Interviewer: What chemical problem does this site pose?

Designer: On this ketosteroid isomerase-like protein from Pseudomonadota, greasy side chains lie among charged and polar ones. A binder must cover nonpolar surface without stranding groups that need water or hydrogen bonds. All structures and binding outcomes here are computed predictions, not measurements.

Interviewer: The target sequence is: MSITDPEQRVWLTEGGIELDAEQSPWHRRSTPNEEEIAMPALDEAFDEFMKRRESVSLDYINGNSATLIGISTAHDPATFFPPSGDLIEGAVAVNASNEKGAILFREGSTGGFEVLQSWSEGNLGFWTGLQRAKIRMAGQDREVPMSLRVTEVFRREEGEWKLVHRHADILKSSP

The starting minibinder is: MGLRFDYRKDFTDEEKELARRLAEEGSEEMKEGDIEVVSEDGVSVLMYVEDDEVYVHVQYKEDMDLVLSLL

Here is the predicted structure of the unmutated complex.
Amino acid sequence: MSITDPEQRVWLTEGGIELDAEQSPWHRRSTPNEEEIAMPALDEAFDEFMKRRESVSLDYINGNSATLIGISTAHDPATFFPPSGDLIEGAVAVNASNEKGAILFREGSTGGFEVLQSWSEGNLGFWTGLQRAKIRMAGQDREVPMSLRVTEVFRREEGEWKLVHRHADILKSSP
Amino acid sequence: MGLRFDYRKDFTDEEKELARRLAEEGSEEMKEGDIEVVSEDGVSVLMYVEDDEVYVHVQYKEDMDLVLSLL
């Protein structure tokens, strides 16, 4: 494909890449470098991920931590400020803590997010809001209501959003 | 509002008395839908208001801290 302007001709392949002789699907428009072509940052929009994050929280309070571990960073730094007032520091320690939750929480728990704010830019995203749940736990007959003020920060790692910080605190007044 | 306690079966009379005091003091300003956790001397009470009653879930502080550490 020929273009009269040499700069515009640089890429016959570019974002809309074609298939001819020098034609890998990654040639066209401007001269992309391989890092830009990898585009791992575009695989899942943060808004879509937030819906999955909510589903992951439901898995967790129903005794399944596998999906939470799957969206949690394996790389330092990572931090967790639970409602207990503790500090859990380090990806290994945070993931180990979350595995304990799966042992304690039982099927039948319900809950969800009320997102008050969320934002993403590049490889960083966050949400702040409320998480309301009714939690069934091992060894208890009654579910316990739990309303939390939550802020979570995510870093995109190799094209996937990963949880790197959670801060949760009890919401004392729950209209 | 009345208080409705759910104690661990193995609590001593002293632990139950402490829980009652924590709940009486902690619930004074609570209103429908409120949730509060108060701890002292190894005892924790989680209180919530539902249908004009205060429900009081009573645990050892260590066990309550474990639950709260996982959320």
């Amino acid at each position: 494909m020929s273009i009269t302007d040499p700069e515009q001709r640089v890429w016959l392949t570019e974002g809309g890449i074609e298939l001819d002789a020098e034609q890998s699907p990654w040639h066209r428009r401007s001269t992309p470098n391989e890092e830009e072509i990898a585009m791992p940052a575009l695989d899942e929009a943060f808004d879509e991920f937030m819906k999955r994050r909510e589903s992951v929280s439901l898995d967790y309070i129903n005794g399944n931590s596998a999906t939470l571990i799957g969206i949690s960073t394996a790389h330092d730094p990572a931090t967790f400020f639970p409602p207990s007032g503790d500090l859990i520091e380090g990806a290994v320690a945070v993931n180990a803590s979350n595995e304990k939750g799966a042992i304690l929480f039982r099927e039948g728990s319900t809950g969800g997010f009320e997102v008050l704010q969320s934002w993403s830019e590049g490889n960083l995203g966050f949400w702040t809001g409320l998480q309301r749940a009714k939690i069934r736990m091992a060894g208890q007959d009654r579910e316990v209501p739990m309303s939390l003020r939550v802020t979570e920060v995510f870093r995109r790692e190799e094209g996937e959003w990963k949880l790197v910080h959670r801060h949760a605190d009890i919401l004392k007044s729950s209209p | 509002m009345g208080l409705r306690f759910d104690y661990r079966k193995d609590f001593t009379d002293e632990e139950k008395e402490l829980a009652r005091r924590l709940a009486e003091e902690g619930s004074e300003e609570m209103k429908e839908g409120d949730i509060e956790v108060v701890s002292e001397d190894g005892v924790s009470v989680l209180m919530y208001v539902e249908d004009d009653e205060v429900y009081v879930h009573v645990q050892y502080k260590e066990d309550m801290d474990l639950v709260l550490s996982l959320l």

What happens with R8S, in a binder loop?

Designer: It ranks higher and becomes the parent, the design that further mutations build on. The arginine has no stable target contact, and serine only grazes target Q140. Binder L70 also loses contact with target F105, so the contacts don't explain the gain.

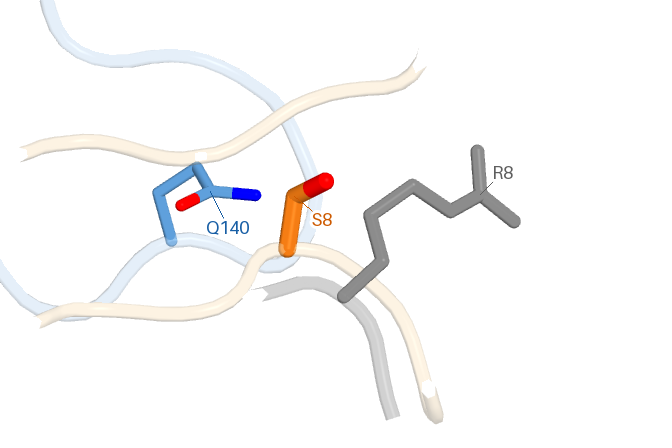
R8S beside target Q140, with the old side chain gray, the new one orange and target residues blue. Each close-up shows one of several predicted models, with close polar atoms joined by dashes; the text follows the consensus of the predictions, so the two can differ.

Interviewer: And L71Q, at the binder's C-terminus?

Designer: Predicted affinity is higher, and the mutation is kept. Leucine sits against target P83, F105, I135 and M146, its backbone hydrogen-bonded to R166. With glutamine the pose shifts: the residue lies against target Y60, L68 and N98, hydrogen-bonds to N98, and bonds through its backbone to R53 and S57. Binder L70 now occupies the pocket around target F105 and I135. A polar terminus may suit this arrangement, leaving the greasy pocket to its neighbor.

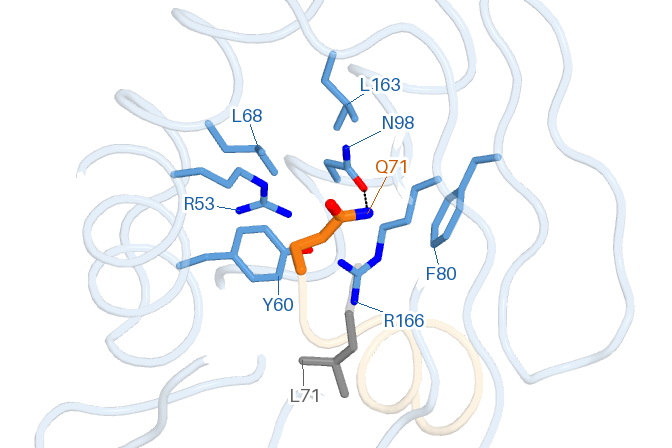
L71Q, with the old binder laid onto the new pose, near target R53, Y60, L68, N98 and R166.

Interviewer: How does E36Y fare, in the second strand?

Designer: It ranks about the same, so the parent stays. Glutamate forms a salt bridge with target K172, whereas tyrosine finds no lasting partner. That ion pair seems to contribute little.

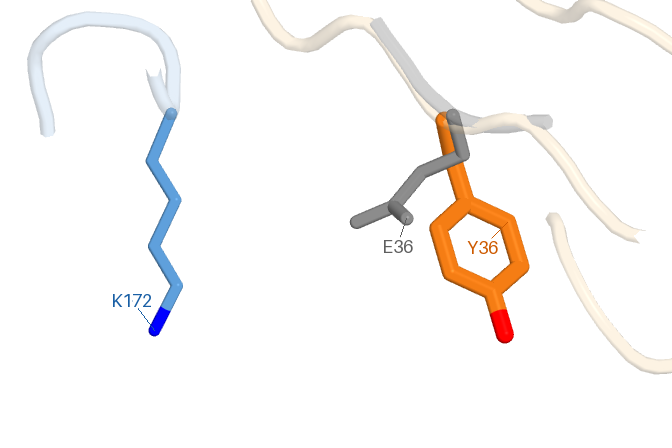
E36Y near target K172.

Interviewer: What about H57D, in the fourth strand?

Designer: Predicted affinity is essentially unchanged, and histidine is retained. Its ring touches target M137, Q140, R142 and V144; aspartate trades that for a hydrogen bond to Q140. New contacts elsewhere, including binder L46 and L70 with target M146, may compensate.

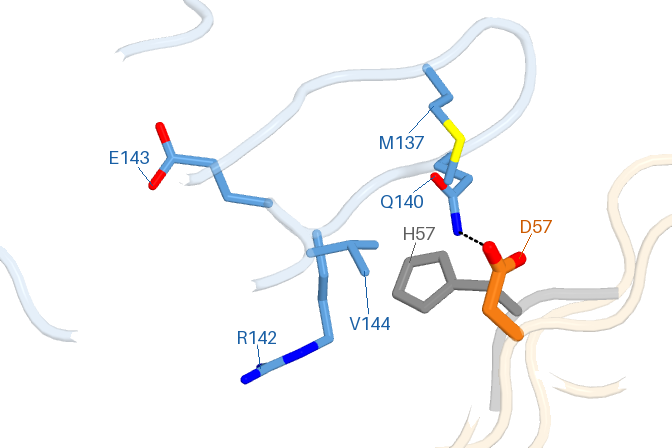
H57D with target M137, Q140, R142, E143 and V144.

Interviewer: Then comes E32R+I35F, in a loop and the second strand.

Designer: The pair ranks level with the parent and is dropped. Neither residue at binder position 32 holds on to the target. At 35, phenylalanine keeps isoleucine's contacts with target P145 and M146 and adds I170, but binder L68 loses I170. The contacts may simply be redistributed.

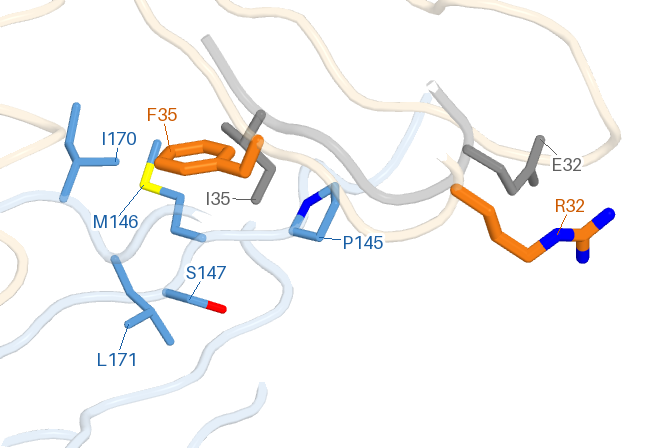
E32R+I35F, with target P145, M146, S147, I170 and L171.

Interviewer: What does V58E do, in the fourth strand?

Designer: The calculation strongly disfavors it, and it is discarded. Valine only brushes target Q140, yet with glutamate the binder cannot be placed reliably. Perhaps the charge disrupts the binder's own hydrophobic packing; the interface contacts don't explain it.

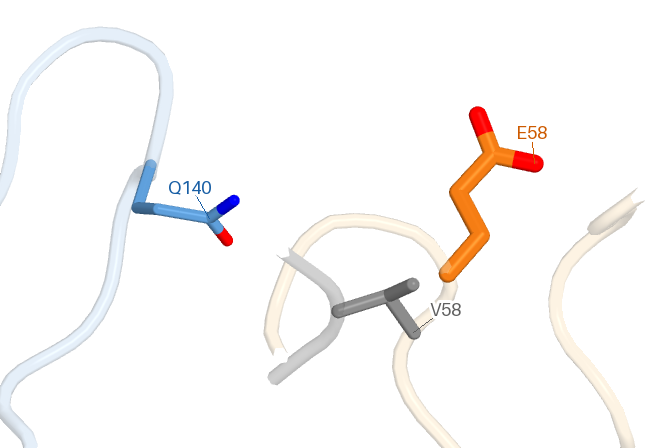
V58E near target Q140.

Interviewer: And the charge reversal E50K, in the third strand?

Designer: The ranking hardly moves, so glutamate stays. Its salt bridge to target R142 disappears, as does binder Y48's hydrogen bond to that arginine, and lysine makes no persistent contact. Water may substitute readily for these partners.

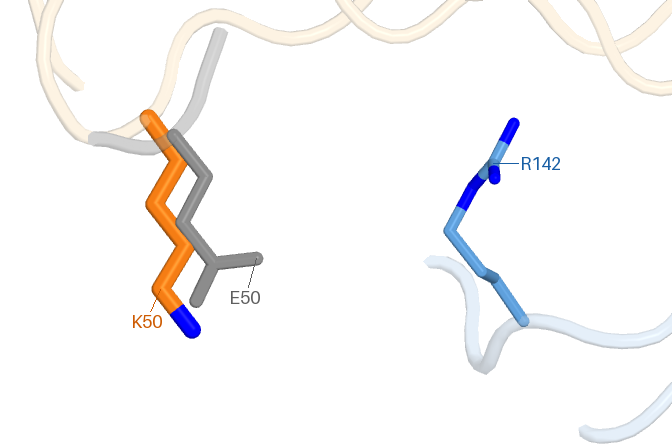
E50K near target R142.

Interviewer: What comes of L70S, in the binder's tail?

Designer: It ranks lower and isn't kept. Leucine nestles among target I61, F105, Q131, I135 and L148. Serine offers backbone hydrogen bonds to target Q131 and R166, and binder Q71 gains hydrogen bonds too, but these apparently cannot replace filling a mostly nonpolar pocket.

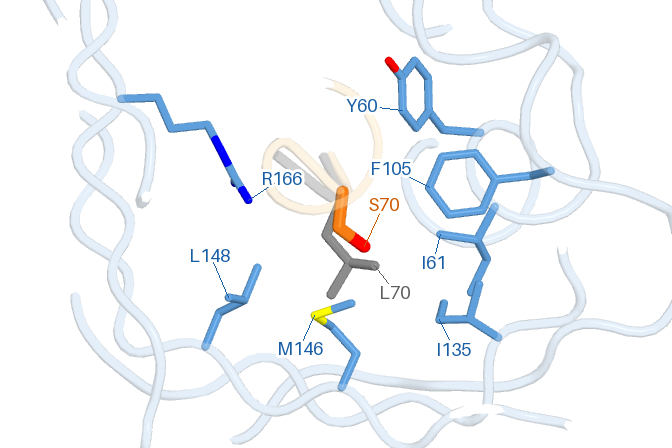
L70S among target Y60, I61, F105, I135, M146, L148 and R166.

Interviewer: How about Y7F, in the first strand?

Designer: The calculation has no clear preference, so the parent stands. Tyrosine skims target G139 and Q140, and phenylalanine skims only Q140. The hydroxyl appears to do little here.

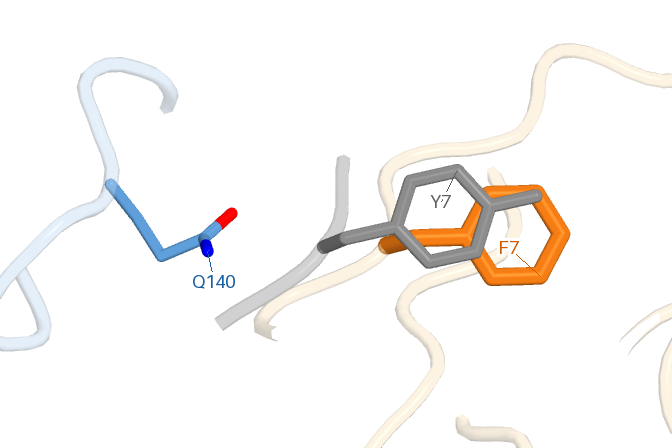
Y7F beside target Q140.

Interviewer: The next trial is D34N+Q71M, in the second strand and at the terminus.

Designer: Predicted affinity is far lower, and neither mutation is carried forward. Binder position 34 scarcely reaches the target either way. Methionine abandons glutamine's hydrogen bonds to target R53, S57 and N98 and enters the pocket of I61, F105, I135 and L148, which binder L70 occupies in the parent. The pose shifts, and binder E36 loses its salt bridge. As with the original leucine, a greasy terminus may compete for that pocket, though this trial doesn't separate the two mutations.

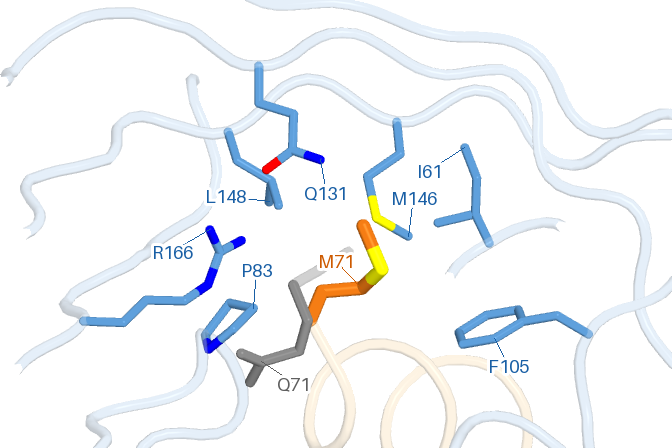
Q71M, with the old binder laid onto the new pose, among target I61, P83, F105, M146, L148 and R166.

Interviewer: What about E36R+D63F, in the second strand and second helix?

Designer: It ranks about even, leaving the parent in place. Arginine gives up the salt bridge to target K172, again suggesting that it is dispensable. Phenylalanine rests on target L104 just as aspartate does, gaining no new partner.

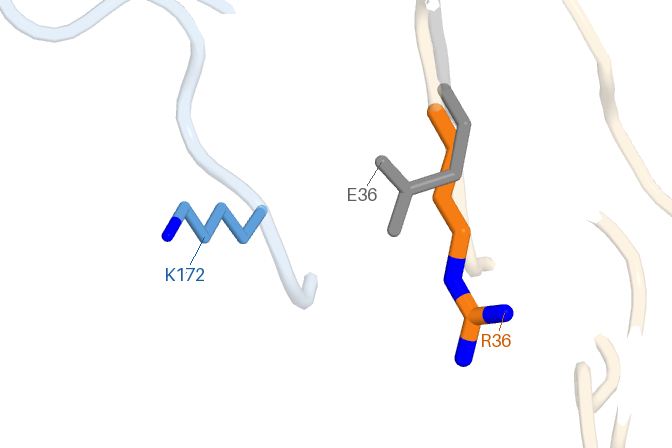
E36R near target K172.

Interviewer: And L66V, in that same helix?

Designer: This one is disfavored by the calculation, so leucine stays. Leucine spans target K100, G101 and L104, while the shorter valine misses K100. Reduced reach and valine's poorer fit in helices could both matter, despite a new salt bridge between binder K61 and target D86.

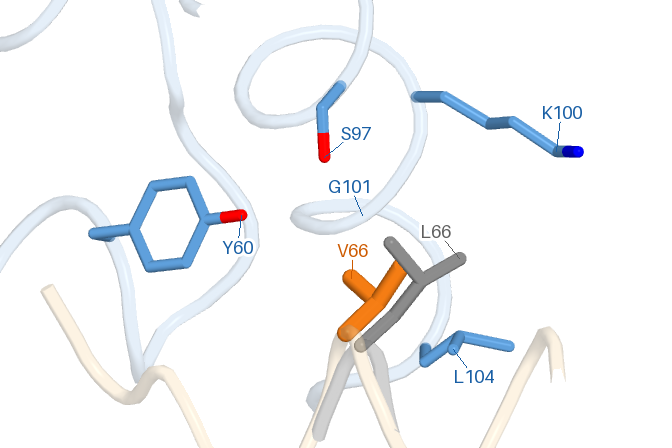
L66V with target Y60, S97, K100, G101 and L104.

Interviewer: How does L46Y+Y60T do, in the third and fourth strands?

Designer: It ranks higher and becomes the parent. At binder position 46, leucine touches target V144; tyrosine keeps that, reaches M146 and hydrogen-bonds to the backbone of P145. Binder V67 and L70 also gain target M146, while binder I35 loses it. Binder position 60 has no stable contact before or after. Tyrosine plausibly suits a strand offering both nonpolar side chains and backbone partners, but the gain belongs to the pair.

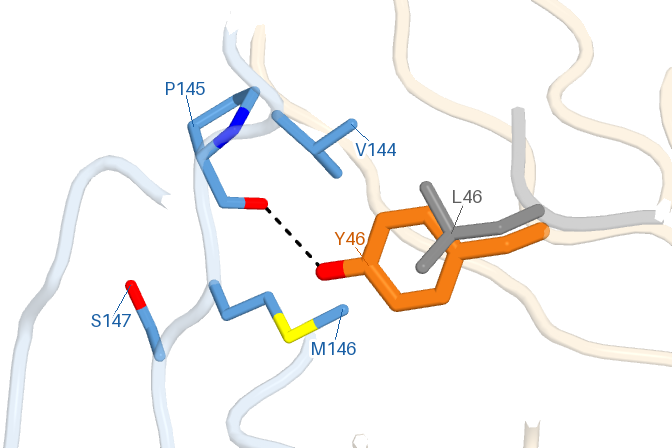
L46Y against target V144, P145, M146 and S147.

Interviewer: What happens with D6E+I35L, in the first two strands?

Designer: Predicted affinity stays about the same, and the pair is set aside. Glutamate keeps aspartate's contact with target Q140 and bonds to the backbone of D141, whose nearby negative charge may offset the benefit. At binder position 35, contact moves from target I170 to S147.

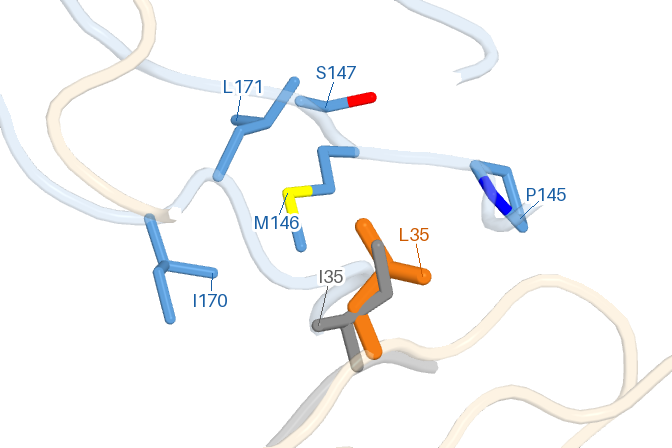
I35L with target P145, M146, S147, I170 and L171.

Interviewer: And Y46W+L68N, in the third strand and second helix?

Designer: It ranks far lower and is rejected. Tryptophan preserves tyrosine's contacts, including the bond to target P145's backbone. Binder L68 lies against target P83, M146 and I170, whereas asparagine retains only P83. Losing that nonpolar cover is a plausible cause, but tryptophan's bulk cannot be excluded.

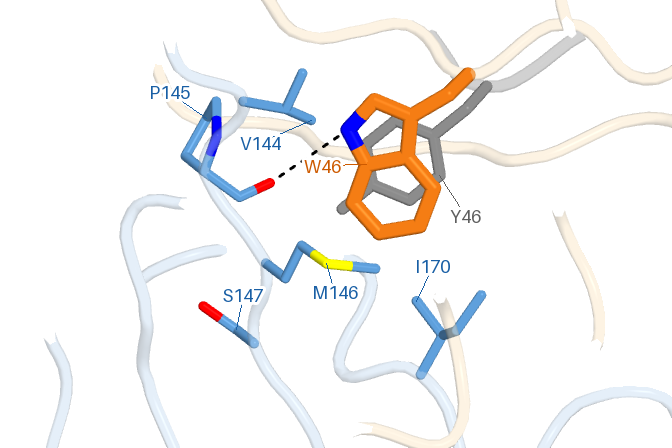
Y46W with target V144, P145, M146, S147 and I170.

Interviewer: Which design is best overall?

Designer: The one carrying R8S+L46Y+Y60T+L71Q, which ranks far higher than the start and has a confidently predicted interface. Its sequence is: MGLRFDYSKDFTDEEKELARRLAEEGSEEMKEGDIEVVSEDGVSVYMYVEDDEVYVHVQTKEDMDLVLSLQ

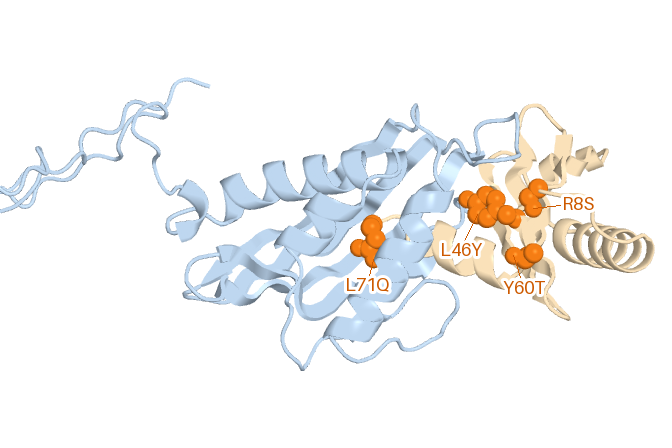
The final complex, with the target pale blue, the binder pale orange and side chains that differ from the start as orange spheres.

Interviewer: So what does this target want from a binder?

Designer: The predictions favor a leucine at binder position 70, filling the pocket of target I61, F105, I135 and L148, followed by a polar glutamine that bonds to target R53, S57 and N98. They favor nonpolar helix residues at binder positions 66 to 68, covering target L104, M146 and I170. Tyrosine at binder position 46, along target V144 to M146, is favored together with threonine at binder position 60, and serine is preferred to arginine at 8.

The salt bridges from binder E36 and E50 look optional. The changes to avoid, by these predictions, are shrinking binder L66 or L70 and putting glutamate at 58. With less certainty, because they come from paired mutations, the same goes for asparagine at 68 and methionine at the terminus.